A glycine lay in the middle of the binding site, leaving an open patch on a helix otherwise lined with hydrophobic and basic side chains. That helix belonged to the target, an ArsR family transcriptional regulator from Micromonospora. Its partner was a 75-residue minibinder.

Target sequence: MTTAVEVDRVFVALADPTRRRVLELLGRSPSTASALARELPVTRQGILKHLGVLRASGLVTGVRAGREVRFQVRPESLVATASWMTSLAATWDERLALLKRQAEQS

Starting binder sequence: EPPVSKQDWEDAKALLMSYVEKPDFYDEKMLVEQAKFVAENYVLSKRQLLDIADELAETNPKSRARLIALKKRLQ

A model of the two together, with the target as the first chain:
Amino acid sequence: MTTAVEVDRVFVALADPTRRRVLELLGRSPSTASALARELPVTRQGILKHLGVLRASGLVTGVRAGREVRFQVRPESLVATASWMTSLAATWDERLALLKRQAEQS
Amino acid sequence: EPPVSKQDWEDAKALLMSYVEKPDFYDEKMLVEQAKFVAENYVLSKRQLLDIADELAETNPKSRARLIALKKRLQ
């Protein structure tokens, strides 16, 4: 179940291209902040800042694996956000169908 | 208690403050989770995390109330 607050957080998280790239890399395989920093022109501290936003938005989770946290994507928030977008598009289709019926009845 | 370098200490402070200073995005419940995120990634004890919050409260009067509330919730 997606609330307006959850959707807002997901959109804020996805607005940044570096955060989108981090999600793409994590979607390929779980990874650590150190490993992500080797893939991107961003320091480990910068990666952790991005991961914090992504975790707060519900898009990633982490599990301690030895000395570091291993992060992975949580698909539930993405699915909920995609469903919201799909519903919005469907509402538009319904409005177009209503307008068409009204025009035909004129 | 795990050792923490001076650089990691300052980095952890900066990371925590980056969450504290955005109340529209991080409510009080989320701030607790973000503080735990900082402790997890910098391998901080609860005491070290509380000390960081104290240092930030001393130097950030606009955020003092939020940091005091965070400390209470972490205990």

The binder's first two helices covered this glycine, Gly52, and the nearby Leu48, while the loop between them reached the target's Arg9 and Val12. Each step made one change to the working design, the best binder found up to that point. All structures and binding outcomes here were computed, and none was measured.

## Step 1: Lys62 to Glu

Lys62, in the binder's fourth helix, had no lasting contact with the target. Reversing its charge with Glu was predicted to be harmless but no improvement. Glu62 made no steady contact either, which probably explained the result, and Lys stayed.

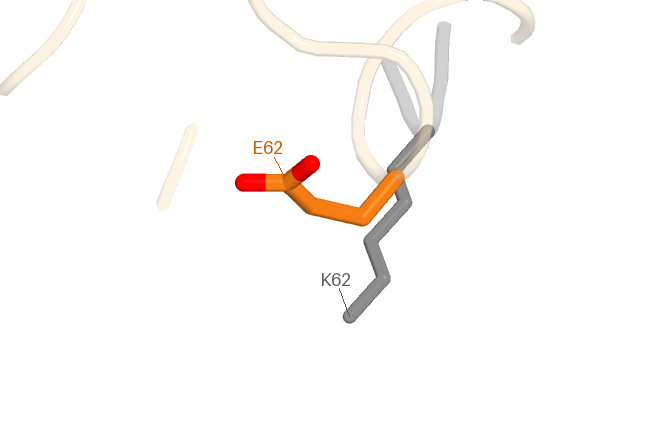
Lys62 to Glu, with the old side chain in gray and the new in orange; target residues, blue in other close-ups, were too distant to draw. Here and below, any dashes link polar atoms that lie close in one sampled model; the text follows the consensus of the predictions, so the two can differ.

## Step 2: Asp27 to Glu

In the binder's loop, Asp27 formed a salt bridge with the target's Arg9. Lengthening it to Glu was expected neither to help nor to hurt. The bridge persisted, suggesting that either acid could reach the arginine. The working design kept Asp.

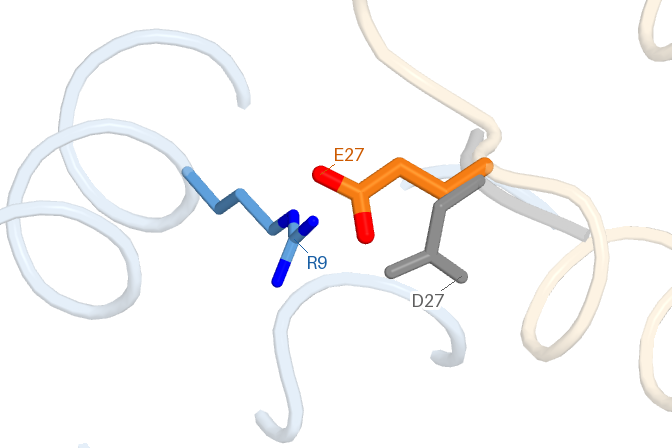
Asp27 to Glu, beside the target's Arg9.

## Step 3: Glu33 to Gly

Glu33, in the binder's second helix, hydrogen-bonded through its backbone to the target's Arg55. With Gly in its place, the binder was predicted to bind more tightly, and the change was kept. The backbone bond survived, so the contacts did not explain the gain. Removing the side chain may have let the helix settle more comfortably against the target.

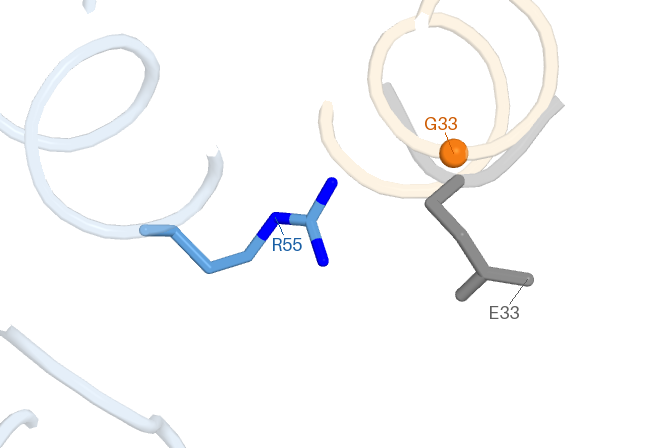
Glu33 to Gly, with the target's Arg55.

## Step 4: Tyr19 to Phe

Tyr19, in the binder's first helix, rested on the target's Gly52 and hydrogen-bonded to the backbone of its Leu48. The change to Phe was predicted to strengthen binding greatly, and it entered the working design. The ring still covered Gly52, but the hydroxyl and its bond were gone. Burying a hydroxyl means stripping away its water, a cost that this bond may not have repaid.

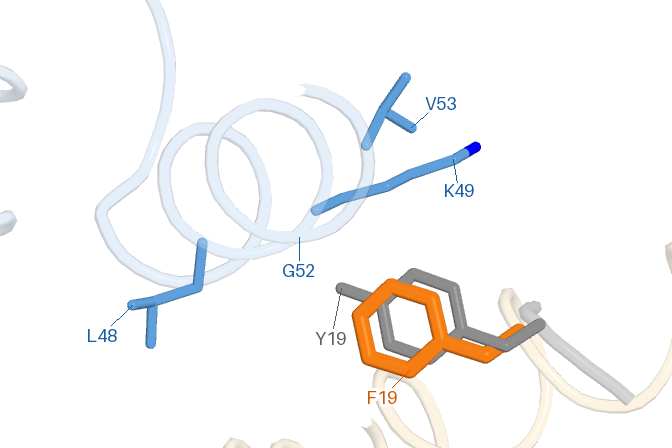
Tyr19 to Phe, facing the target's Leu48, Lys49, Gly52 and Val53.

## Step 5: Ala14 to Ser

Ala14, in the binder's first helix, only grazed the target's Gln45. Ser was predicted to leave binding much as it was, so Ala remained. Ser14 brushed the target's Gln45 and Lys49, and the binder's Lys22 no longer lay near the like charge of Lys49. Neither difference appeared to matter much.

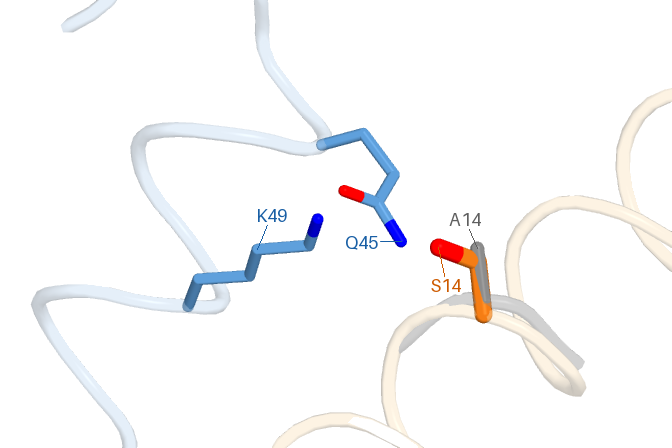
Ala14 to Ser, near the target's Gln45 and Lys49.

## Step 6: Tyr26 to Phe

The binder's loop residue Tyr26 lay against the target's Ala56. Replacing it with Phe was predicted to stabilize the complex, and the change was carried forward. Phe26 touched the target's Val53 as well as Ala56, and the salt bridge from the binder's Asp27 to Arg9, which had lapsed in the working design, returned. A ring without a hydroxyl probably suited this nonpolar patch better.

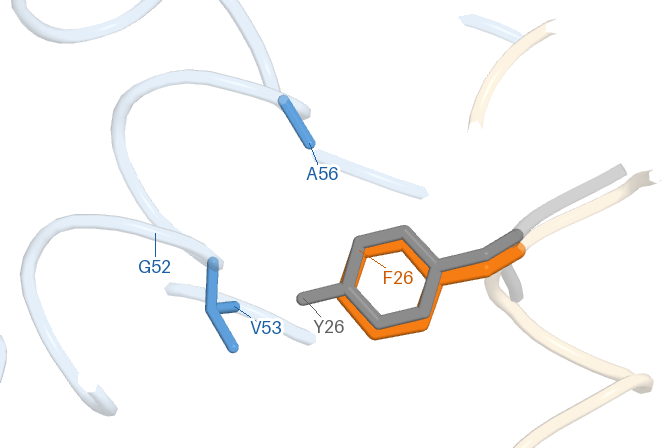
Tyr26 to Phe, against the target's Gly52, Val53 and Ala56.

## Step 7: Tyr42 to Leu

Tyr42, in the binder's second helix, leaned on the target's Leu48. Leu was predicted to be harmless, though it offered no gain and was not adopted. It made no steady contact, and the binder's Asn41 lost its backbone hydrogen bond to the target's Arg44. Both interactions therefore seemed dispensable.

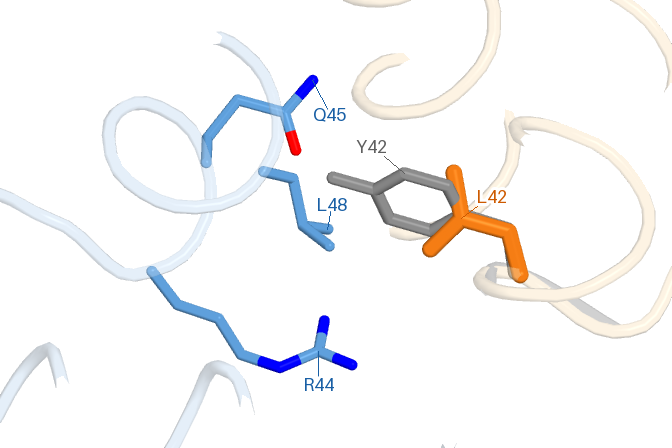
Tyr42 to Leu, with the target's Arg44, Gln45 and Leu48.

## Step 8: Asp11 to Gln

Asp11, in the binder's first helix, sat against the target's Gln45. The Gln variant was predicted to bind far more weakly and was discarded. Gln11 kept that contact and even added a backbone hydrogen bond to Gln45, so the contacts did not account for the loss. One possibility was that the negative charge of Asp complemented a site rich in basic residues.

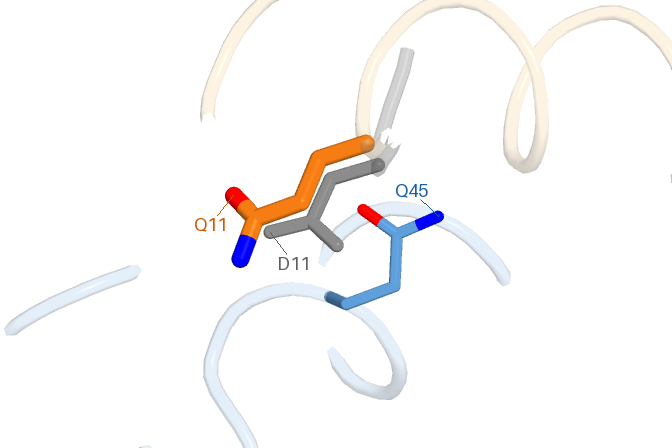
Asp11 to Gln, beside the target's Gln45.

## Step 9: Phe25 to Trp

From the binder's loop, Phe25 nestled against the target's Arg9, Val12 and Val53, and its backbone hydrogen-bonded to Arg9. The change to Trp was expected to hurt, and Phe was retained. Trp25 touched the valines but lost Arg9. Elsewhere, the binder's Phe26 left Val53, its Asp27 lost the salt bridge, and its Asn41 lost the bond to the target's Arg44. The bulkier indole may have pushed the loop out of position.

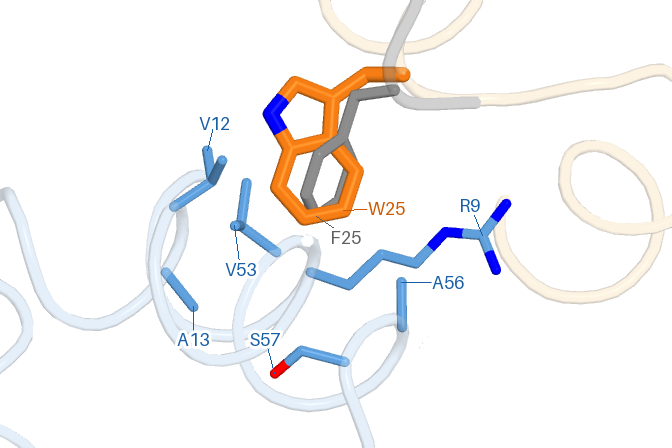
Phe25 to Trp, among target residues including Arg9, Val12 and Val53.

## Step 10: Ala14 to Ser

The binder's Ala14, still in glancing contact with the target's Gln45, was again changed to Ser, now with Phe26 present. Predicted binding hardly moved, and Ala stayed. This time Ser14 hydrogen-bonded to Gln45, but such a bond may merely have replaced one to water.

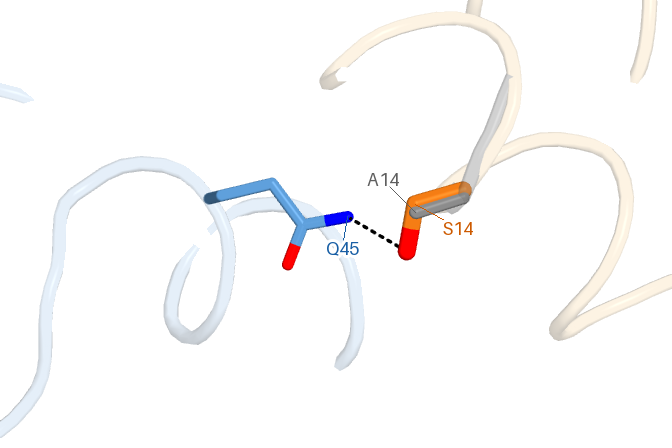
Ala14 to Ser, next to the target's Gln45.

## Step 11: Phe37 to Asn

Phe37, in the binder's second helix, fitted among the target's Leu48, Leu51, Gly52, Arg55 and Phe71. Asn was predicted to destabilize the complex severely and was rejected. Asn37 touched only Arg55, to which it hydrogen-bonded.

The surrounding contacts also shifted. The binder's Phe26 and Gln34 settled on Gly52, and its Glu40 gained a salt bridge to Arg55. Meanwhile its Gly33 and Gln34 lost their hydrogen bonds to Arg55, and its Asn41 parted from the target's Val69. Most likely, none of the new contacts could make up for emptying a largely hydrophobic pocket.

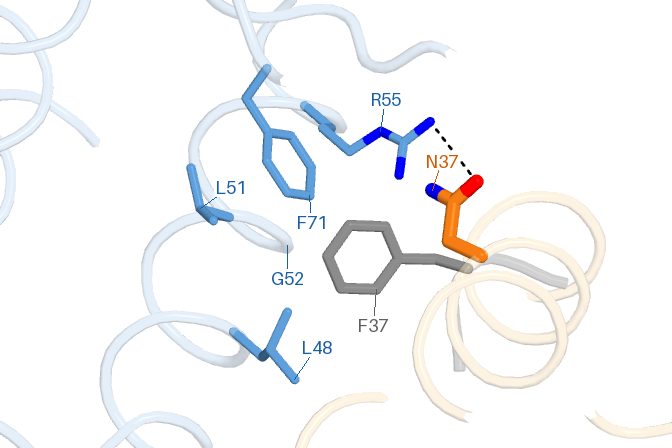
Phe37 to Asn, amid the target's Leu48, Leu51, Gly52, Arg55 and Phe71.

## Step 12: Asp27 to Asn

The binder's Asp27, paired with the target's Arg9, was replaced by its neutral counterpart, Asn. The change was predicted neither to strengthen nor to weaken binding and was not kept. Asn27 only skimmed Arg9, which implied that the salt bridge had contributed little.

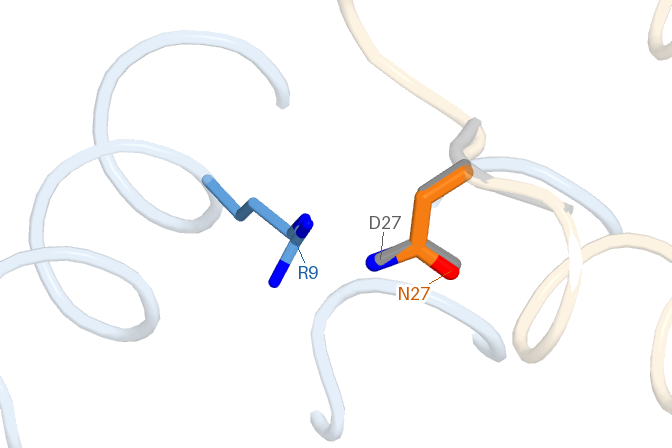
Asp27 to Asn, near the target's Arg9.

## Step 13: Phe25 to Leu

The binder's Phe25, lying against the target's Arg9, Val12 and Val53, was changed to Leu. This was predicted to be harmless, but without a gain Phe stayed. Leu25 made only slight contact with Val12. The binder also lost the Asp27 salt bridge and the contacts of its Asp11 and Met30 with the target's Gln45 and Ala56, respectively, while its Tyr42 gained a hydrogen bond to Gln45. The contacts did not explain this tolerance, though a smaller side chain may have been easier to accommodate than Trp.

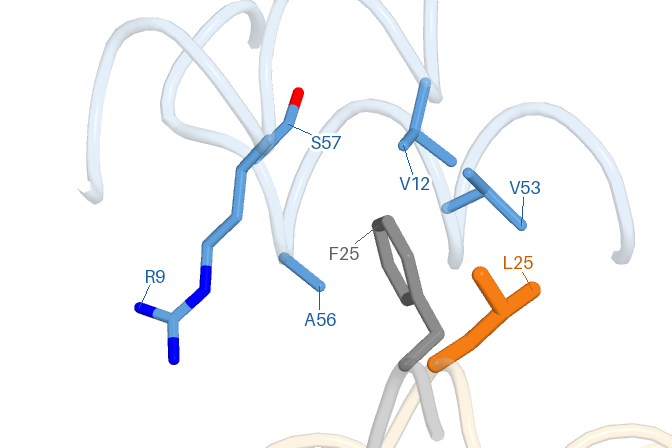
Phe25 to Leu, with target residues including Arg9, Val12 and Val53.

## Step 14: Tyr42 to Gln

The binder's Tyr42, resting on the target's Leu48, was replaced with Gln. The change was predicted to be harmful and was dropped. Gln42 traded Leu48 for a hydrogen bond to the target's Gln45. Since Leu had given up the same contact without penalty, the likelier cause was the cost of placing a polar amide here.

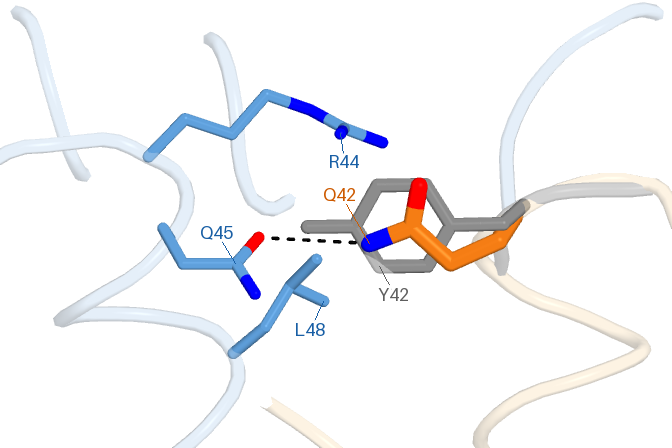
Tyr42 to Gln, beside the target's Arg44, Gln45 and Leu48.

## Step 15: Ala14 to Gln

The binder's Ala14, just within reach of the target's Gln45, was lengthened to Gln. The variant was predicted to bind about as tightly as the working design, which kept Ala. Gln14 hydrogen-bonded to Gln45, but as with Ser, a bond at this position seemed worth little.

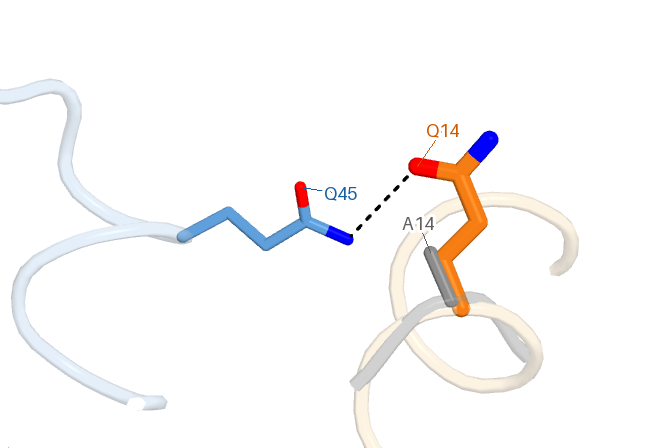
Ala14 to Gln, facing the target's Gln45.

## Step 16: Phe25 to Tyr

Changing the binder's Phe25 to Tyr added a hydroxyl to the ring that touched the target's Arg9, Val12 and Val53. It was expected to make little difference, and Phe remained. Tyr25 kept those partners and hydrogen-bonded to the backbone of Arg9, while the binder's Gly33 and Asn41 lost their backbone bonds to the target's Arg55 and Arg44. The similar ring presumably fitted the same space.

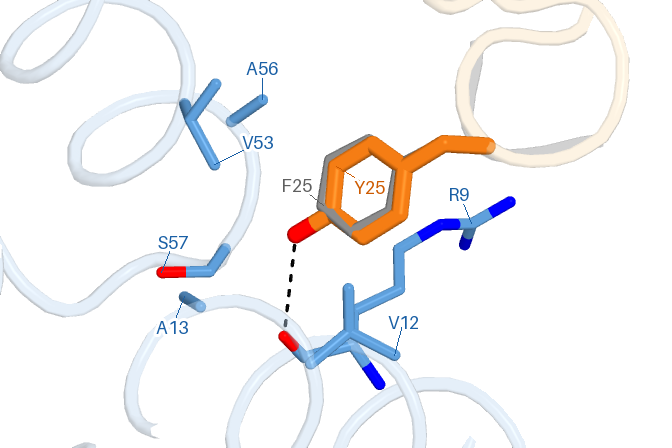
Phe25 to Tyr, among target residues including Arg9, Val12 and Val53.

## Step 17: Gln75 to Ala

Gln75, at the binder's C-terminus, had no persistent contact with the target. Shortening it to Ala was predicted to be neutral, probably because Ala75 also stayed out of the interface. The change was not kept.

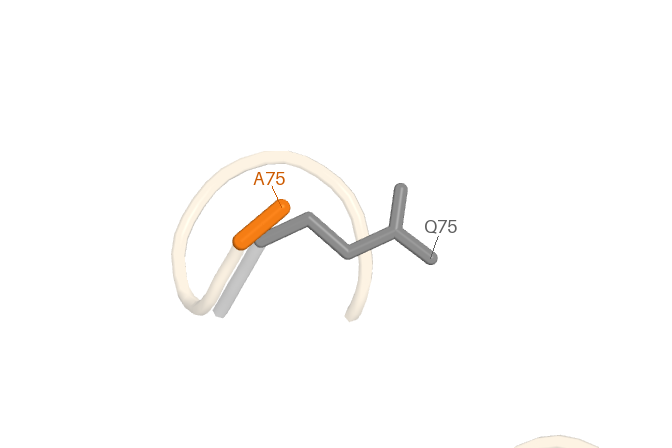
Gln75 to Ala, with no target residue near enough to draw.

## The resulting design

The best design carried Glu33 to Gly, Tyr19 to Phe and Tyr26 to Phe. It was predicted to bind far more tightly than the starting binder, and its interface was modelled with confidence.

Final binder sequence: EPPVSKQDWEDAKALLMSFVEKPDFFDEKMLVGQAKFVAENYVLSKRQLLDIADELAETNPKSRARLIALKKRLQ

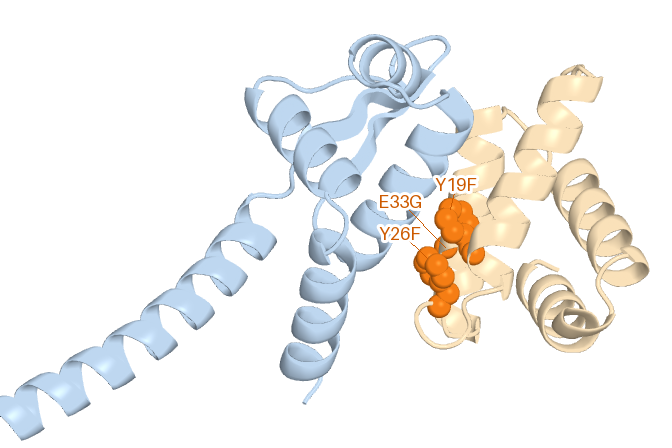
The final complex, with the target in pale blue, the binder in pale orange and the changed side chains as orange spheres.

The predictions favored a binder that laid nonpolar rings around the target's Gly52: Phe37 in the pocket reaching from Leu48 to Phe71, Phe19 over the glycine itself, and Phe26 on Val53 and Ala56. They also preferred Gly to Glu at binder position 33 and, strongly, Asp to Gln at 11. Position 25 accepted Phe, Tyr or Leu, and position 42 accepted Tyr or Leu. The salt bridge from position 27 and added hydrogen bonds from position 14 made little predicted difference.

By the same predictions, a binder should avoid ring hydroxyls at 19 and 26, a side chain as bulky as Trp at 25, and polar amides at 11, 37 and 42, even where they offer a new hydrogen bond.